# Redesigning a minibinder against a recombinase catalytic domain

The target is the resolvase/invertase-type recombinase catalytic domain-containing protein from *Kitasatospora phosalacinea*.

Target sequence, possibly one domain of the protein: MTDDFQPATGKTPPPAARAAVAYLDADLDVTSADLALRWCRLRASAEGWTLTRVITDPDPVHTADAEREGWREVVRLAASGALAGVITVNRSTLARCATDWDRVVAELAAHGTRLTTVRAHDLPVPAPGSL

Starting minibinder sequence: MAGLSREERIEREFREQNSILQRAARLYEEDPEEFRRRLREAGIRPSGPPERPIDGLVDLLLNAEKREDAIRKLNELLDEAEREQ

Structure prediction before any mutation:
Amino acid sequence: MTDDFQPATGKTPPPAARAAVAYLDADLDVTSADLALRWCRLRASAEGWTLTRVITDPDPVHTADAEREGWREVVRLAASGALAGVITVNRSTLARCATDWDRVVAELAAHGTRLTTVRAHDLPVPAPGSL
Amino acid sequence: MAGLSREERIEREFREQNSILQRAARLYEEDPEEFRRRLREAGIRPSGPPERPIDGLVDLLLNAEKREDAIRKLNELLDEAEREQ
Repeated sequence: MTDDFQPATGKTPPPAARAAVAYLDADLDVTSADLALRWCRLRASAEGWTLTRVITDPDPVHTADAEREGWREVVRLAASGALAGVITVNRSTLARCATDWDRVVAELAAHGTRLTTVRAHDLPVPAPGSL
Repeated sequence: MAGLSREERIEREFREQNSILQRAARLYEEDPEEFRRRLREAGIRPSGPPERPIDGLVDLLLNAEKREDAIRKLNELLDEAEREQ
């Protein structure tokens, strides 16, 4: 059976917002949180996503995975098929190093959910041997 | 001088930050080593890995203690670089 590329009706659903979550450090001051949220909204718009929730954890990068209740909710939403994307301010919100970041990206990607930062598309990404 | 609401002040600040980061990203993309040199000369130390300076600038702009100084130094750096083009 090799006809799963069917271009018939329903190939592109009506333009509906695809859901995304902003994941922020709960310890940001009020002004920084407002600015971070506006950055996340701008990124969501650029991705064609609707930002439906803001989820937070206090100091998530220094909190054990089992204690990141907000992040566990993000993963649960992704696993249920509810999320197209997750946006955070930068990698340092969730990861101490590139290996940890890649693990978190892969965890969400396994559910079809893309993790990005507010300016990921505007920065060169180092690759092995590309420096 | 205008009596801006809190919401209007945040929106104005966001637009300024967005402009700064877009201008910085353009310089970085054109010549990454020159951009790093300009940051060092301006005394701007982005947070995080040195190979990702624009990410570190976002951190500075979202830090209440560092935001005003970072904006001032970045505007000066960007103005100078653009005059040289």

All structures here, and all verdicts on binding, are computed rather than measured.

## 1. N18Q and V58T

Do N18Q and V58T undermine what the starting design, our first parent, already does well? Yes, predicted binding falls sharply.

In the parent, binder Asn18 on helix 1 rests against target Trp39, and binder Val58 on helix 3 grazes target Val89. With a longer amide at one site and a hydroxyl replacing a methyl at the other, the variant has no reliable placement on the target. Either change could be responsible.

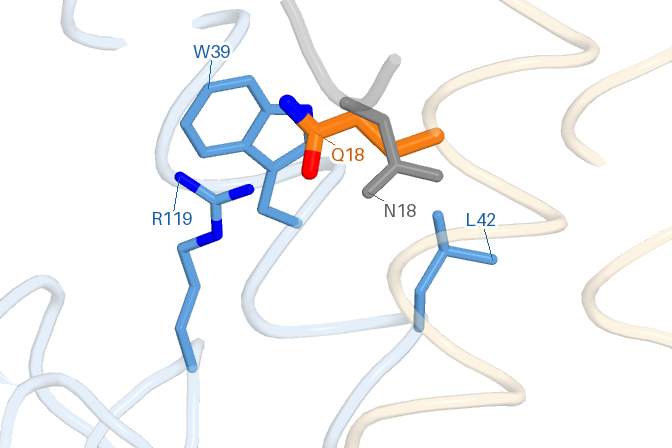
N18Q beside target Trp39, Leu42 and Arg119, with the old side chain gray, the new one orange and target residues blue. The close-ups each come from a single predicted structure, whose polar contacts are dashed; the text follows the consensus of the predictions, so the two can differ.

## 2. E7Y and I54V

Would E7Y and I54V make a stronger or weaker binder? Much weaker, by prediction.

Binder Glu7, on helix 1, forms a salt bridge with target Arg38, whereas the uncharged tyrosine finds no lasting contact. Binder Ile10 also loses its packing against that arginine. Position 54 on helix 3 makes no consistent contact before or after, so the lost charge pair is the likelier cause, though it is not tested alone.

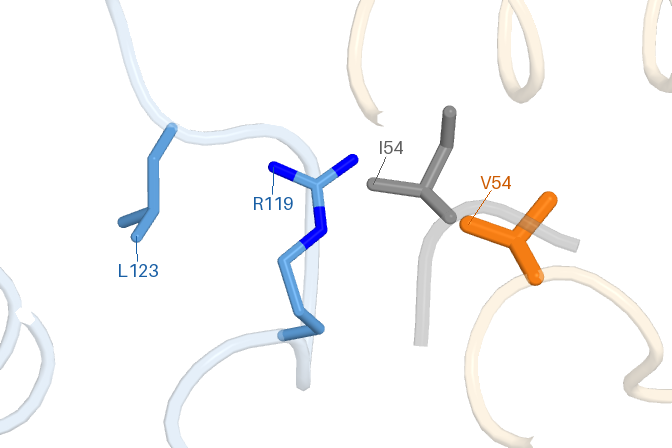
I54V with target Arg119 and Leu123.

## 3. E11L

Does the E11L variant bind more tightly than the parent? No, it is predicted to bind far less tightly.

Binder Glu11, one helical turn from Glu7, also pairs with target Arg38. Leucine can form neither a salt bridge nor a side-chain hydrogen bond, and no convincing complex emerges. This spot seems to need a polar side chain.

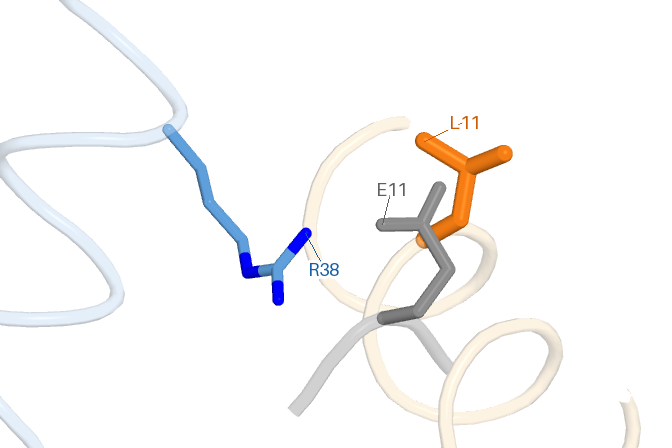
E11L with target Arg38.

## 4. E7S and L62F

If we swap in E7S and L62F, does the binder hold on any differently? Yes, it loses much of its predicted hold.

Binder Leu62, on helix 3, nestles against target Leu35, Ala36 and Val89 and makes a backbone hydrogen bond to target Ser32. Phenylalanine may be too bulky there, while serine gives up the charge that Glu7 offers target Arg38. The variant's position is too uncertain to tell these explanations apart.

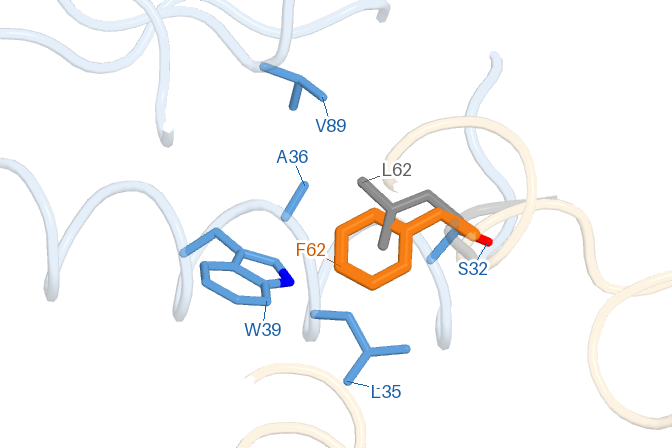
L62F among target Ser32, Leu35, Ala36, Trp39 and Val89.

## 5. F14L and N18M

Do F14L and N18M hurt binding? Yes, the computed loss is large.

Binder Phe14, on helix 1, lies across target Arg38, Trp39 and Leu42, and binder Asn18 meets the same tryptophan. The replacements are both hydrophobic, yet the variant does not dock reliably. The aromatic ring, the amide or both may supply something that greasiness alone cannot.

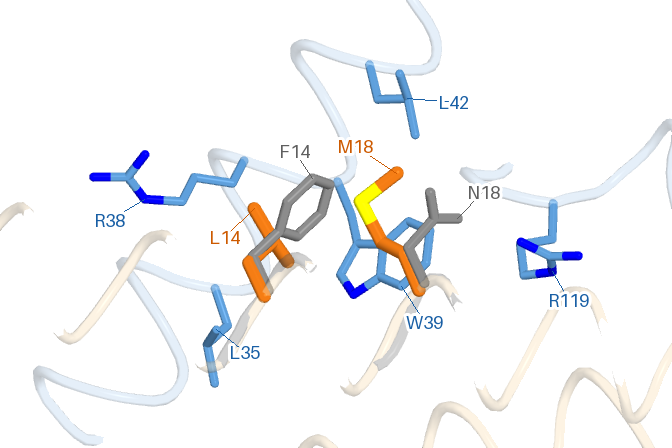
F14L and N18M with target Leu35, Arg38, Trp39 and Leu42.

## 6. A25Y and D55L

Do A25Y and D55L undermine the parent's fit? Yes, severely, according to the prediction.

Binder Ala25 on helix 1 has no regular partner, and binder Asp55 on helix 3 only brushes target Asn90. These sparse contacts do not explain why the variant lacks a well-defined binding position.

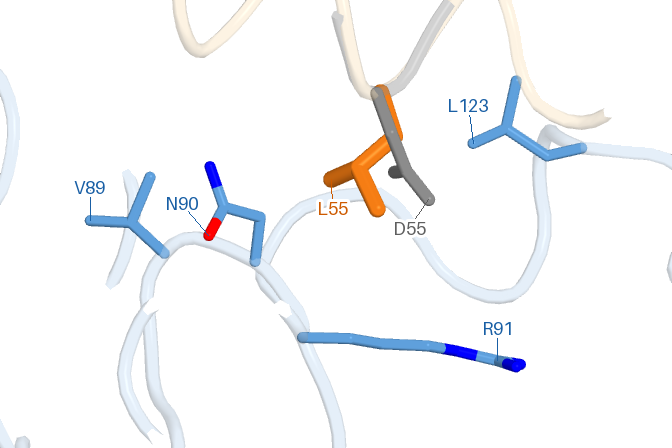
D55L near target Val89, Asn90 and Arg91.

## 7. V58T

Would V58T alone give a stronger or weaker binder? A much weaker one, in the model.

Binder Thr58 skims target Val89, as valine does, and also grazes target Arg119. The contacts hardly account for the drop, though a hydroxyl may be costly in a partly buried spot. This change could by itself explain the first variant's result.

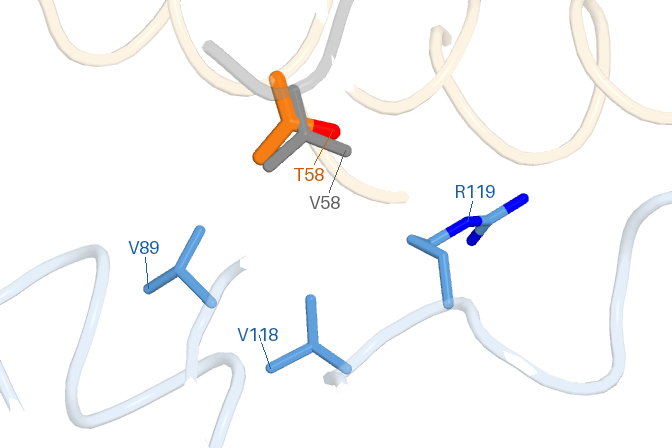
V58T with target Val89, Val118 and Arg119.

## 8. N18Q and R52W

Does the variant with N18Q and R52W bind more tightly than the parent? Yes, it is predicted to, and it becomes the new parent.

Binder Arg52, in a loop, sits against target Arg91, bringing like charges together. Tryptophan keeps the packing, removes the charge and extends onto target Cys97, Ala98 and Trp101. Nearby, binder Asp55 gains packing against target Asn90 and a hydrogen bond to the Arg91 backbone.

Binder Gln18 leans on target Trp39 as asparagine did, and binder Gln17 now packs there too. Trading repulsion for a broad aromatic contact is a plausible explanation, but the credit belongs to the pair of changes.

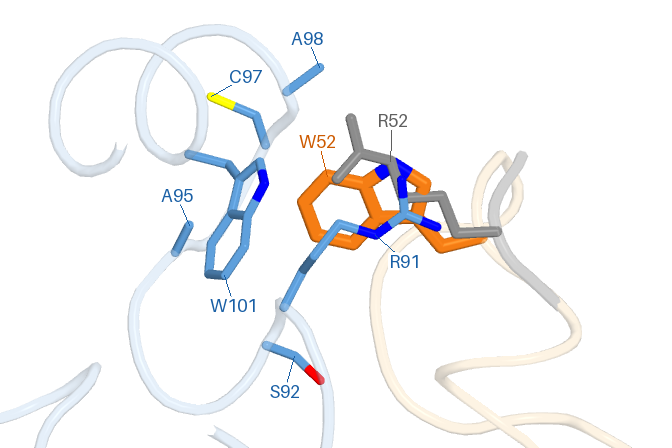
R52W with target Arg91, Cys97, Ala98 and Trp101.

## 9. R6G and E13K

With R6G and E13K swapped in, does the binder hold on any differently? Not really. Predicted binding is about the same, so the parent stays.

On helix 1, glycine erases the salt bridge from binder Arg6 to target Asp34, and binder Lys13 only brushes target Leu35, where glutamate packed. Some packing disappears elsewhere, while binder Arg15 picks up target Pro126. This salt bridge appears dispensable.

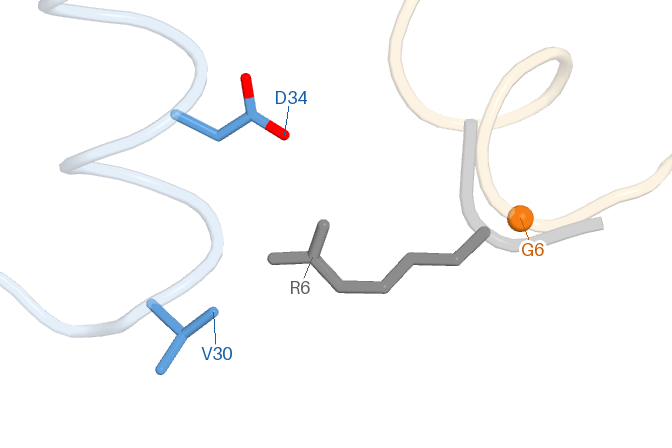
R6G beside target Val30 and Asp34.

## 10. Q22R

Does Q22R hurt binding? Yes, predicted binding weakens.

Binder Gln22, on helix 1, hydrogen-bonds to the backbone of target Leu123. Arginine instead lies against target Val125, and binder Arg67 gains contact with target Leu35. The added packing apparently cannot replace a well-placed bond from the shorter, neutral amide.

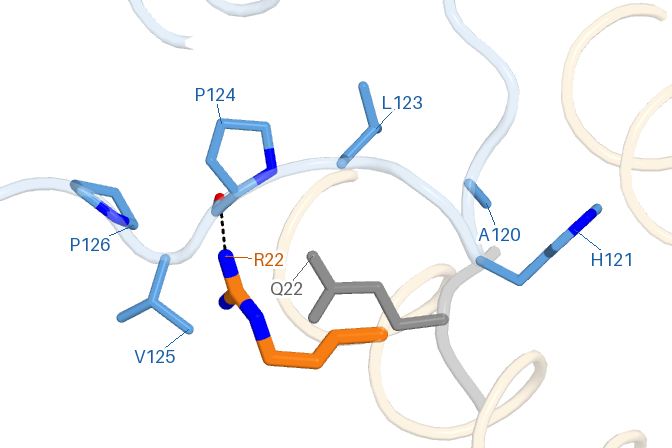
Q22R with target His121, Leu123 and Val125.

## 11. E11P and D55H

Do E11P and D55H undermine what the parent does well? Yes, the expected binding is far poorer, with no dependable bound arrangement.

In this parent, binder Asp55 packs and hydrogen-bonds with target Asn90 and Arg91, and forms a salt bridge with the latter. Histidine lacks the necessary negative charge. Proline removes the charge that binder Glu11 presents to target Arg38 and may distort helix 1, so both changes are suspects.

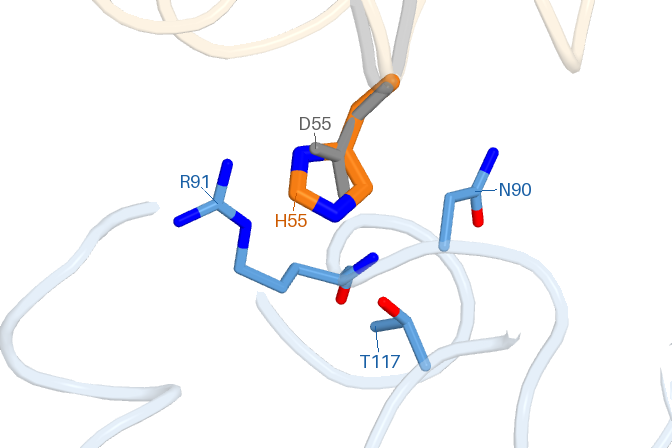
D55H with target Asn90, Arg91 and Thr117.

## 12. D55T

Would you call the D55T variant a stronger or weaker binder? Far weaker, going by the prediction.

This time binder Asp55 changes alone, and again the complex cannot be placed with confidence. Threonine is polar but neutral and branched, so it probably cannot reproduce aspartate's network with target Asn90 and Arg91. The leucine and histidine variants also fit a need for the carboxylate.

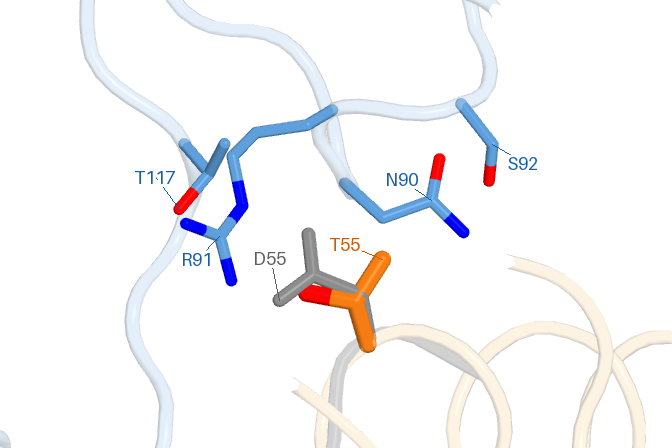
D55T with target Asn90, Arg91 and Ser92.

## 13. R6K and I54H

Does the variant with R6K and I54H bind more tightly than the parent? No, about as tightly in the model, and neither change is kept.

Binder Lys6 stays positive but drops the bridge to target Asp34, merely grazing target Val30. Binder His54 packs against target His121, which isoleucine hardly reached, and binder Glu11 and Phe14 gain contacts with the target's C-terminal tail. The gains and losses may cancel, or may each matter little.

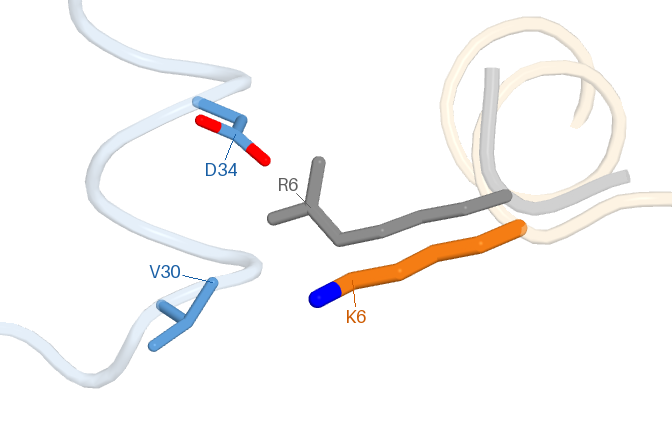
R6K beside target Val30 and Asp34.

## 14. Q17I

If we swap in Q17I, does the binder hold on any differently? Yes, it is predicted to hold on better, and this variant becomes the parent.

Binder Gln17, on helix 1, both packs against and hydrogen-bonds to target Trp39. Isoleucine keeps only the packing, which suggests that a nonpolar neighbor suits this side of the ring.

The benefit may also be indirect. Binder Phe14 gains target Pro126 and Leu131, and binder Glu11 trades its bridge with target Arg38 for a hydrogen bond to the backbone of target Gly129. Meanwhile, binder Glu13 and Asp55 stop packing against target Leu35 and Arg91, respectively.

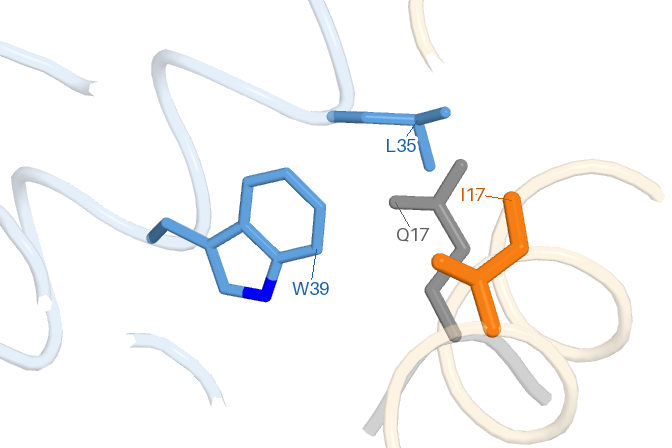
Q17I with target Leu35 and Trp39.

## 15. P49S and L61F

Do P49S and L61F hurt binding? No, predicted binding is essentially unchanged, and the parent is retained.

Binder Pro49, in a loop, rests on target Arg96, which serine only skims. On helix 3, binder Phe61 lightly touches target Ser32 and Leu35, where leucine had no stable contact. Target Leu35 gains binder Ile17 but loses Leu62, and binder Phe14 loses target Leu131. The extra ring seems to find little to grip.

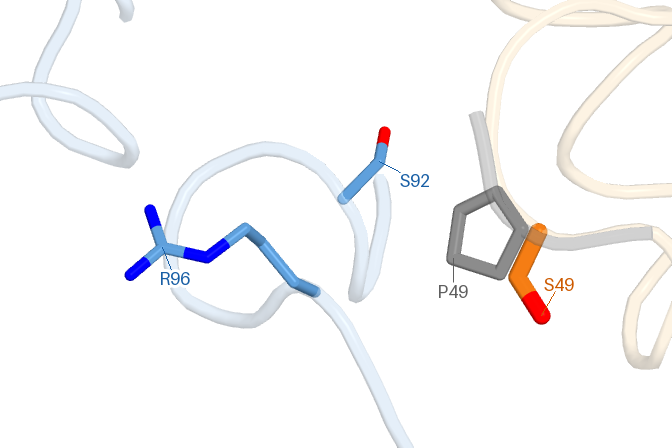
P49S near target Ser92 and Arg96.

## 16. A42K and S47P

Do A42K and S47P undermine the parent? No, the variant keeps pace in the predictions, though it is not carried forward.

Binder positions 42, on helix 2, and 47, in a loop, have no persistent target contact before or after, which probably explains their tolerance. Binder Phe14 again loses target Leu131 at no evident cost.

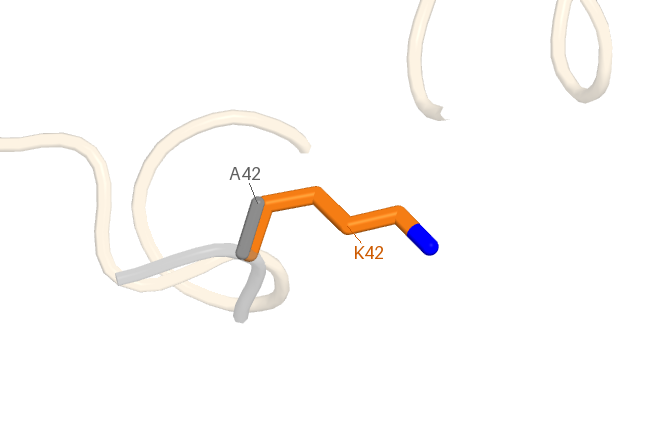
A42K on the binder.

## What this target wants from a binder

The best design is variant 14, carrying N18Q, R52W and Q17I. Its predicted binding is far better than the starting design's, and its interface is modelled with confidence.

Final sequence: MAGLSREERIEREFREIQSILQRAARLYEEDPEEFRRRLREAGIRPSGPPEWPIDGLVDLLLNAEKREDAIRKLNELLDEAEREQ

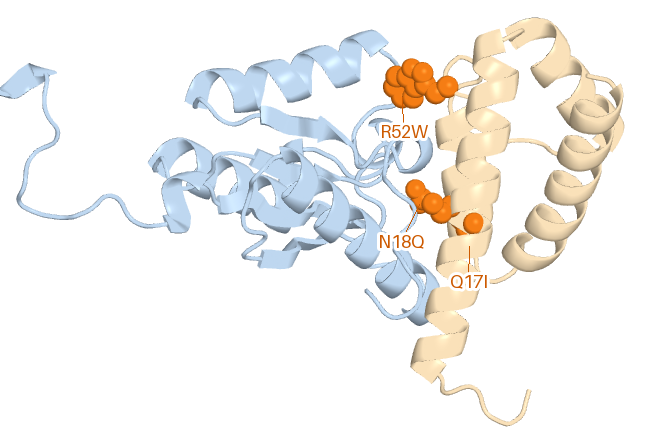
The final complex, with the target pale blue, the binder pale orange and side chains that differ from the start as orange spheres.

The predictions favor a largely hydrophobic surround for target Trp39, supplied by binder Phe14, Ile17, Leu21, Val58 and Leu62. Single changes support this at two sites: isoleucine beats glutamine at 17, and valine far outdoes threonine at 58.

At target Asn90 and Arg91, they favor aspartate at binder position 55. Beside it, the best design has a neutral aromatic, Trp52, reaching target Trp101, although that change was only tested together with N18Q.

Along the target's tail, they favor polar side chains that bond to the backbone. Binder Gln18 reaches target Ala120 and Leu123, binder Gln22 reaches Leu123, and binder Glu11 reaches target Gly129. Binder Glu7, paired with target Arg38, also looks worth keeping, though it was never changed alone.

The predictions tolerate the changes tried at binder positions 6, 13, 42, 47, 49 and 61, as well as histidine at 54. Paired changes suggest caution about shrinking Phe14 or enlarging Leu62. The clearest things to avoid are removing the carboxylate at 11 or 55, putting a hydroxyl at 58, and replacing Gln22 with arginine.